An arginine juts from a loop of the target, an SRPBCC family protein, beside a largely hydrophobic stretch of helix. A 70-residue minibinder is modelled across both features. All structures and outcomes here are computed predictions of the interface, and none has been checked by experiment.

Target sequence: MQVAENFVTSAEPAIVWKVLADVERWHEWTPTVLEIKPLGNSGMVVGARYRVVQPRLRPAVYQVTECVPDRRFTWVQRFPGAAMVADHRITQREASTEVELSFSSSGLLGNIVGKVFSRLITNYVRTEARSLKHRCESGI

Starting binder sequence: SSIEAIKAALEYFEDQKKYMEKSKDAGDFPFFDDDTSEEARKETKEEIKQIKKVIKALKKLLKKEEKKEE

The two are predicted to dock like this:
């Protein structure tokens, strides 16, 4: 299962990145996050682990697997038989910035999770994308 | 093993059901406005129902797999 939401903004990639990469502050701008805390040293670097708490969902541990400043980061929650991947991509266009937030689940357990929670996941990704756009555009 | 994977899936869905039931009882839902709170409760009830079906199916599968390994 895969869900993606795109938006376009006048905010520069570095502004979008600053908001996205500061994951401990997501609770300030998206209702889909109650808390994000590091399980070690803070910072947006490959290998960093974060405990993510969201309404209606069990707390999850995500580990950063890709980080390209001003462009993207990816983090993954893993179980036996499942990987849940959240991807955050920033692409510079001629007059604007395109942003894509996506979530995917794979493996046998991941396929079941995707079927059971497809509406919840879609609503959270969409809400997160709308909230991110608003945050990036409100304080520029 | 397949038994270990099924047990891990059961733990995941049992835990997930617990957190959804807490949210349903507390009435805290992420939404853009107050008009969706009733719909959010209804959706959460449906999601809990779906999770219960998955848990039941996984428990049945676990028993079947445990018999194969005896």
């Amino acid at each position: 299962m895969q869900v993606a939401e795109n938006f376009v903004t006048s905010a520069e990639p570095a502004i979008v990145w600053k908001v996205l990469a500061d994951v401990e502050r997501w609770h300030e701008w998206t209702p889909t996050v109650l808390e994000i805390k590091p399980l070690g040293n803070s910072g947006m670097v490959v290998g960093a682990r974060y405990r993510v708490v969201q309404p209606r969902l069990r707390p999850a541990v995500y580990q950063v697997t890709e980080c390209v400043p001003d462009r993207r980061f990816t983090w993954v929650q893993r179980f036996p038989g499942a990987a849940m991947v959240a991807d955050h991509r920033i692409t510079q266009r001629e007059a604007s910035t395109e942003v894509e937030l996506s979530f995917s689940s794979s493996g046998l357990l991941g396929n079941i999770v995707g079927k059971v929670f497809s509406r919840l996941i879609t609503n959270y990704v969409r809400t997160e994308a709308r909230s991110l756009k608003h945050r990036c555009e409100s304080g520029i | 093993s397949s038994i270990e994977a099924i047990k891990a899936a059961l733990e995941y869905f049992e835990d997930q059901k617990k957190y959804m039931e807490k949210s349903k009882d507390a009435g805290d839902f992420p939404f853009f406005d107050d008009d969706t709170s009733e719909e959010a409760r209804k959706e959460t009830k449906e999601e809990i129902k779906q999770i219960k079906k998955v848990i039941k199916a996984l428990k049945k599968l676990l028993k079947k797999e445990e018999k194969k390994e005896e």

That arginine is target R56, initially surrounded by binder Q16, M20, S23, F29, T44 and E47. Nearby, binder Y12 and F13 rest against the target helix around V113. Each variant is compared with the reference, the best design up to that point, and all substitutions are in the binder.

## S23P+F32L

S23P+F32L is expected to reduce affinity. In binder helix 1, S23 hydrogen bonds to the backbone of target R56. Proline gives up that contact and may also distort the helix. In the binder loop, leucine loses the faint contact of F32 with target T127. Neither substitution is kept.

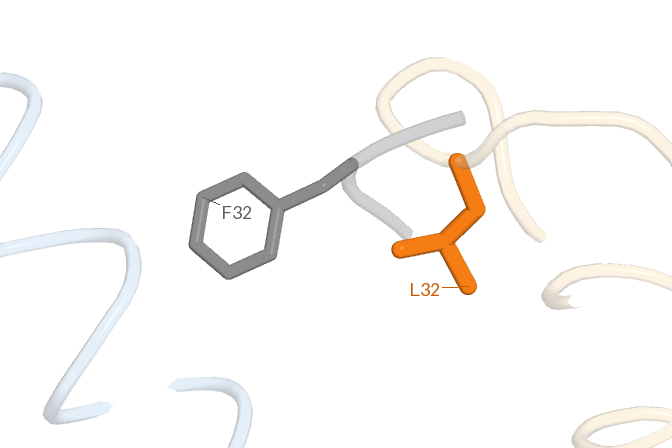
F32L, with the old binder overlaid on the new pose, the old side chain gray and the new orange; target residues, blue elsewhere, are too distant to draw. Each close-up shows one of several predicted models, with close polar atoms joined by dashes; the text goes by what most predictions agree on, which may be fewer bonds.

## D15N+Y19V

With D15N+Y19V, predicted affinity is essentially unchanged. Neutral asparagine drops the salt bridge from helix 1 to target R58. Valine still lies along the target loop, meeting R56, L57 and R58 where tyrosine covers L57, R58 and P59. Both the charge pair and the ring seem dispensable, and the reference stands.

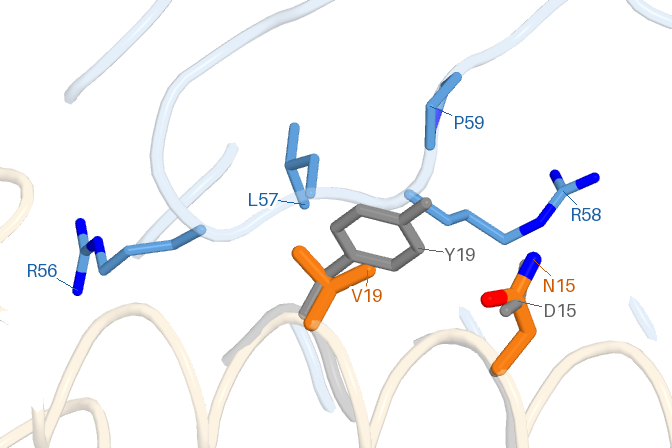
D15N+Y19V beside target R56, L57, R58 and P59.

## M20S+D33Y

M20S+D33Y is computed to be favorable and becomes the reference. Serine in helix 1 largely withdraws from target R56 and F117, while the loop tyrosine lies against target R130, where aspartate has no lasting partner. Binder E43 also gains a salt bridge to target R56. Either the added aromatic surface or extra room around R56 could be responsible.

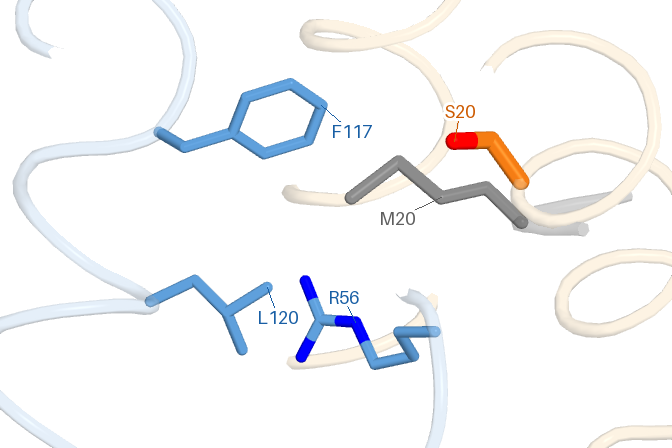
M20S with target R56, F117 and L120.

## Y19V+F32L

The modelled interaction holds level with Y19V+F32L, so neither is adopted. Valine again trades target P59 for R56. Leucine keeps target Y124, exchanges N123 for P31, and hydrogen bonds through its backbone to T127. These gains may offset losses elsewhere, including the salt bridge from binder D15 to target R58.

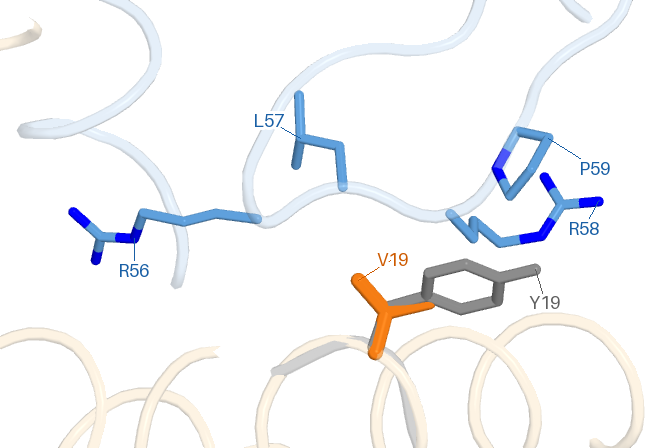
Y19V alongside target R56 through P59.

## A9M+Q16M

A9M+Q16M weakens the modelled interaction. Binder A9 sits against target L109, whereas methionine only grazes that residue, P80 and G81, suggesting a poor fit for a long chain. Binder M16 retains contact with target L57, R58 and F117 but lacks glutamine's hydrogen bonds to the R56 and R58 backbone. This pair alone cannot show which change is costly.

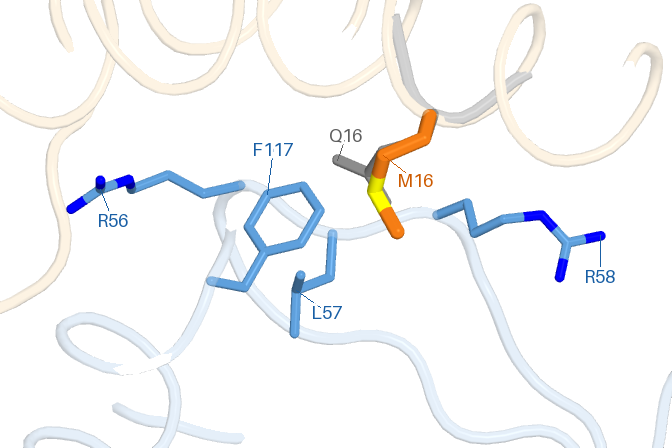
Q16M amid target R56, L57, R58 and F117.

## F32R+E47K

F32R+E47K is computed to be strongly unfavorable. Arginine abandons the phenylalanine's contacts with target N123 and Y124. In helix 2, lysine forfeits the salt bridge to target R56, though it hydrogen bonds to the V116 backbone. Adding positive charge near an arginine-rich surface is a plausible cause.

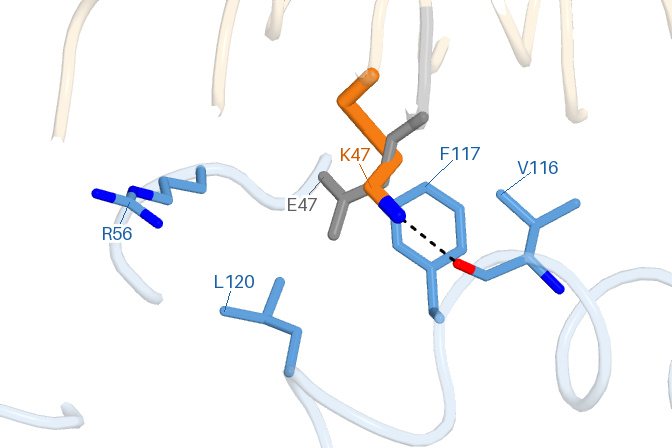
E47K near target R56, V116, F117 and L120.

## A8Y+Y19R

A8Y+Y19R is expected to enhance affinity, and both substitutions carry forward. Alanine reaches only target P80, while tyrosine also covers F79 and L109, extending the hydrophobic face of helix 1. Arginine runs along target R56, L57 and R58 and hydrogen bonds to the L57 backbone. Binder F31 also gains target P55 and Y124, so the benefit may have several sources.

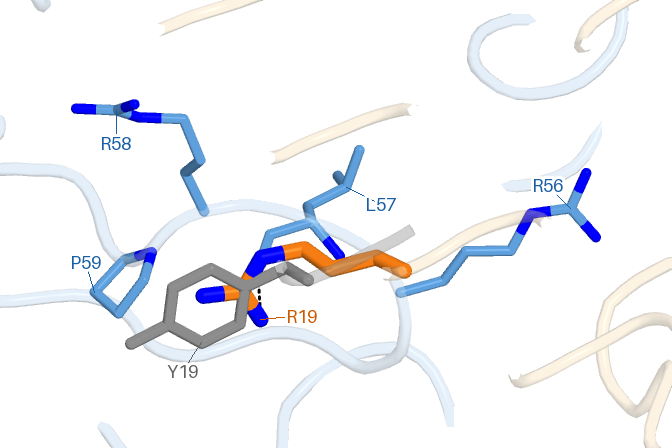
Y19R next to target R56, L57, R58 and P59.

## Y8I+F29E

The modelled interaction gets much weaker with Y8I+F29E. Isoleucine keeps target P80 but loses F79 and L109, probably because it lacks the ring's reach. Binder loop position 29 only brushes target R56 before and after, making the lost tyrosine the likelier explanation, although it is not isolated.

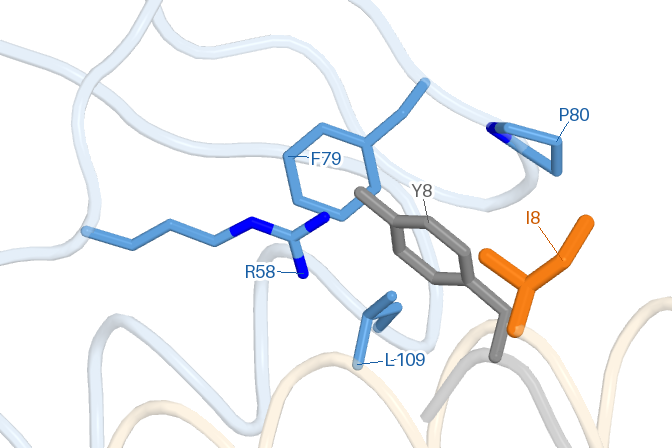
Y8I with target R58, F79, P80 and L109.

## F13G+V54Y

F13G+V54Y is expected to reduce affinity sharply. Binder F13 nestles among target L109, I112, V113, V116 and F117. Glycine vacates this hydrophobic patch and may also loosen helix 1. Tyrosine in helix 2 adds target V116 to valine's contact with I112, evidently without compensating.

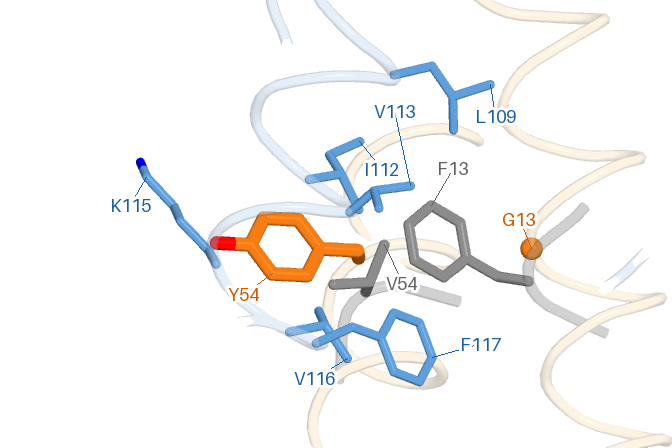
F13G+V54Y facing target L109, I112, V113, K115, V116 and F117.

## Y12I+F31V

Y12I+F31V is computed to be highly unfavorable. Binder Y12 spans target R58, F79 and V113, of which isoleucine keeps only F79. Binder F31 lies against target T32, P55 and Y124 and hydrogen bonds through its backbone to N123, whereas valine merely skims target P31. The smaller, branched side chains seem unable to cover the same surfaces.

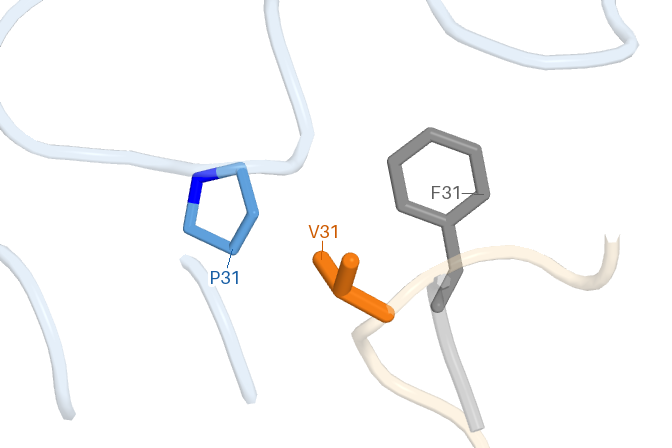
F31V near target P31, with the old binder overlaid on the new pose.

## F32L+E43S

F32L+E43S makes little difference to predicted affinity, and the reference stays. Leucine lets go of target L120 and N123, suggesting that binder position 32 contributes little. In helix 2, serine replaces the salt bridge to target R119 with a hydrogen bond, which may be an adequate substitute.

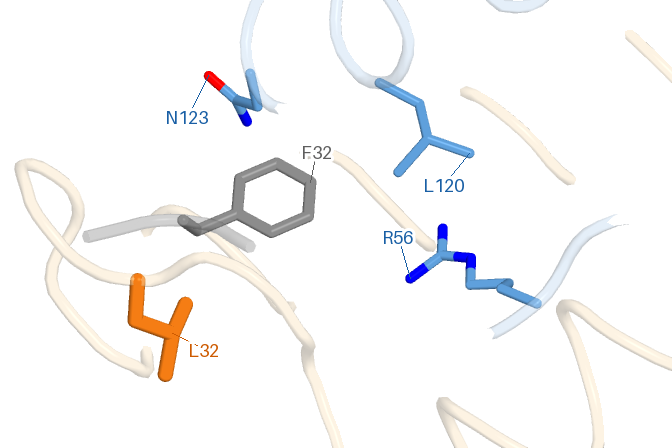
F32L with target R56, L120 and N123.

## Y12M+F31L

Y12M+F31L is expected to reduce affinity. Methionine preserves the tyrosine's partners and adds target L109. Leucine holds target T32 and Y124 but loses P55 and the hydrogen bond to N123. Binder Q16 and R19 also lose hydrogen bonds to the target loop backbone. Hydrophobicity alone may not replace the shape of the rings.

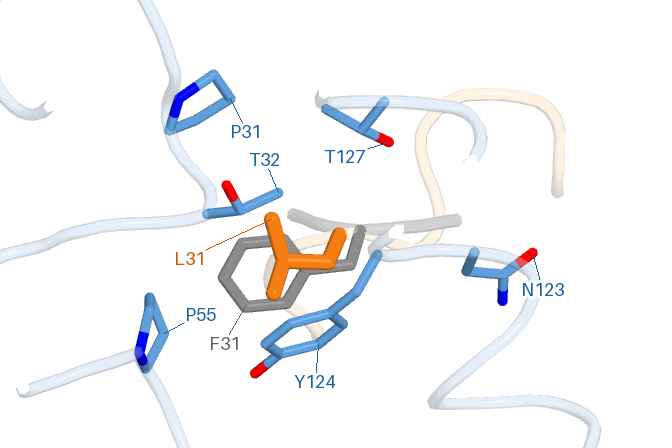
F31L among target P31, T32, P55, N123, Y124 and T127.

## D15Q+F32Y

The computed effect of D15Q+F32Y is about neutral, and neither is retained. Glutamine gives up the salt bridge to target R58, which gains a hydrogen bond with binder Y8, perhaps in compensation. The new loop tyrosine leaves target L120 and N123 and scarcely reaches T127. Both positions again appear tolerant.

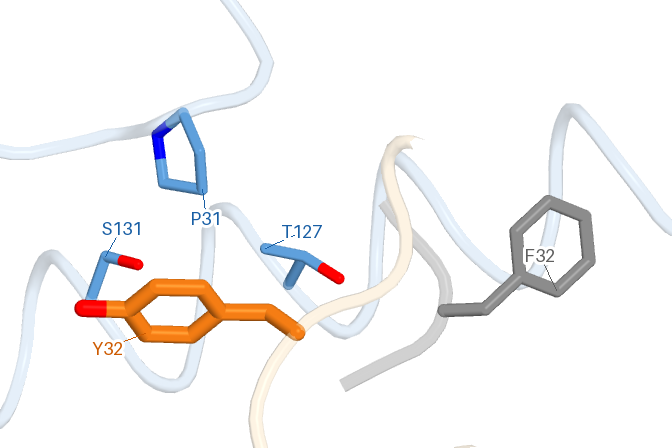
F32Y near target P31, T127 and S131, with the old binder superimposed on the new pose.

## Q16L+R19Q

Q16L+R19Q greatly weakens the modelled interaction. Leucine stays against target R58 and F117 but loses L57 and the hydrogen bonds to the loop backbone. Glutamine, shorter than arginine, makes only glancing contact with target R56, L57 and R58. Together, these neighbors on helix 1 probably leave too little of that loop covered.

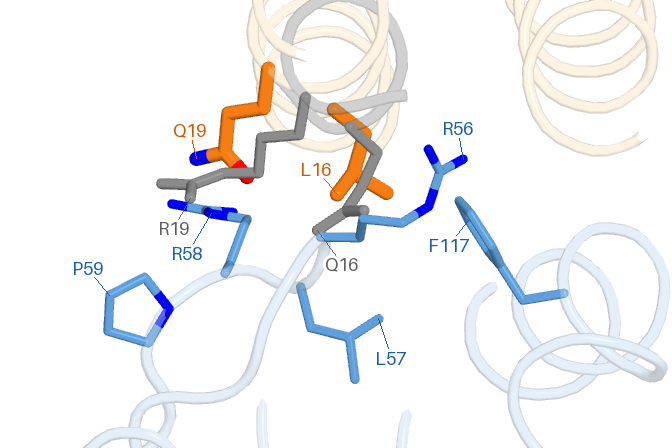
Q16L+R19Q opposite target R56 through P59 and F117.

## Y8Q+D34Y

A large drop in affinity is expected from Y8Q+D34Y. Glutamine, like isoleucine at this position, keeps target P80 but not F79 or L109. In the binder loop, replacing D34 removes salt bridges to target R126 and R130, leaving a tyrosine that just brushes R56. Either loss could matter.

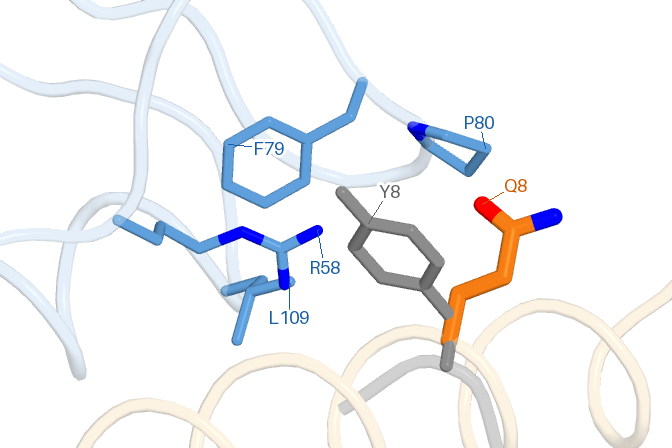
Y8Q beside target R58, F79, P80 and L109.

## Y12A+F31M

Y12A+F31M is computed to be unfavorable. Alanine retains target R58 but cannot reach F79 or V113, and binder Y8 and F13 shed contacts too. Methionine preserves much of the role of binder F31, exchanging target P55 for L120. The pattern suggests that Y12 helps seat its aromatic neighbors.

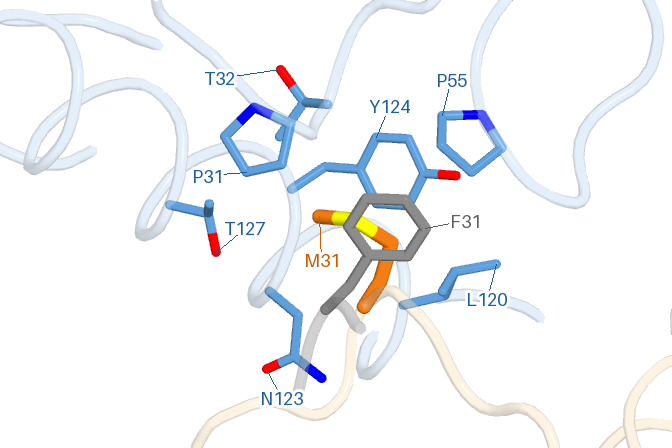
F31M with target P31, T32, P55, L120, N123, Y124 and T127.

## R19V+F29Y

Predicted affinity stays about level with R19V+F29Y, leaving the reference in place. Valine maintains contact with target R56, L57 and R58 without the hydrogen bond to L57, so covering this loop may matter more than bonding to it. Tyrosine loses only the phenylalanine's marginal contact with target R56.

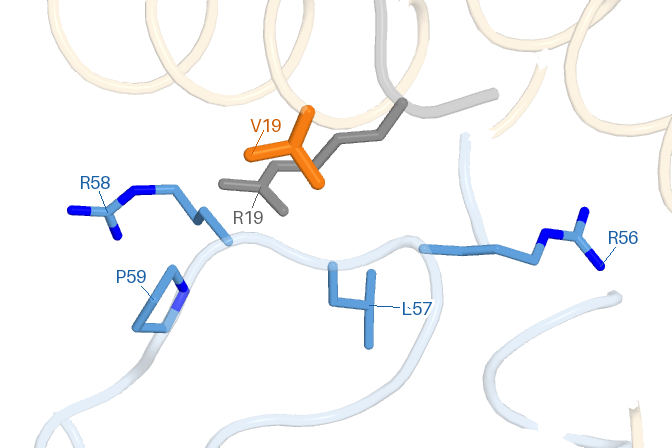
R19V against target R56, L57, R58 and P59.

## A5L+Q16M

With A5L+Q16M the modelled interaction gets stronger, and both are kept. Leucine, early in helix 1, reaches target P80 where alanine has no lasting contact. Methionine again lies against target L57, R58 and F117 without glutamine's hydrogen bonds. Since Q16M also occurs in the unfavorable pair with A9M, the accompanying substitution or the changed background probably explains the difference.

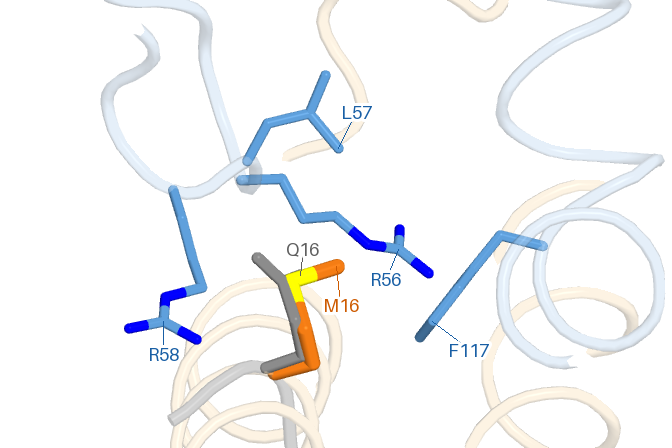
Q16M beside target R56, L57, R58 and F117.

## The resulting design

The best design carries A5L+A8Y+Q16M+Y19R+M20S+D33Y. It is computed to be far more favorable than the start, and its interface is predicted with confidence.

Final binder sequence: SSIELIKYALEYFEDMKKRSEKSKDAGDFPFFYDDTSEEARKETKEEIKQIKKVIKALKKLLKKEEKKEE

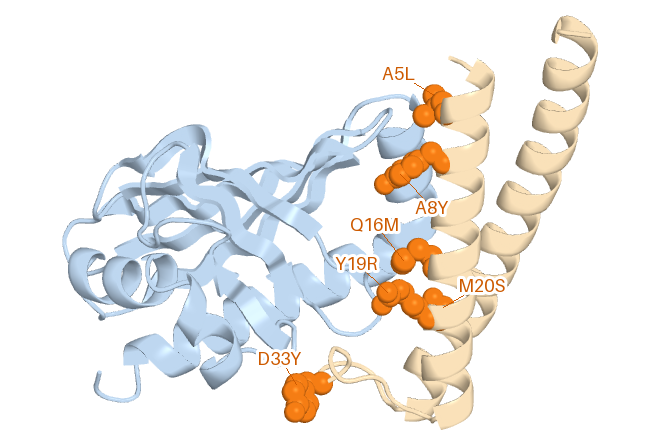
The final complex, with the target pale blue, the binder pale orange and side chains that differ from the start as orange spheres.

## What the target wants

Because the substitutions come in pairs, preferences at single positions are inferences. The predictions favor a broad hydrophobic face on binder helix 1, with L5, aromatic Y8, Y12 and F13, and a small A9 covering target F79, P80 and the helix from L109 to F117. Binder positions 16 and 19 do best lying along the target's R56 to R58 loop, with methionine or glutamine at 16 and arginine, tyrosine or valine at 19.

Elsewhere, the predictions favor the ring of binder F31 near target Y124, and acidic side chains at binder 34 and 47 facing target R130 and R56. Binder S20 and Y33 are favorable as a pair, although Y33 has no steady contact in the final model. Binder positions 15, 29, 32 and 43 accept some change. The changes to avoid are removing the rings at 8, 12, 13 or 31, placing methionine at 9 or proline at 23, and giving up the negative charge at 34 or 47.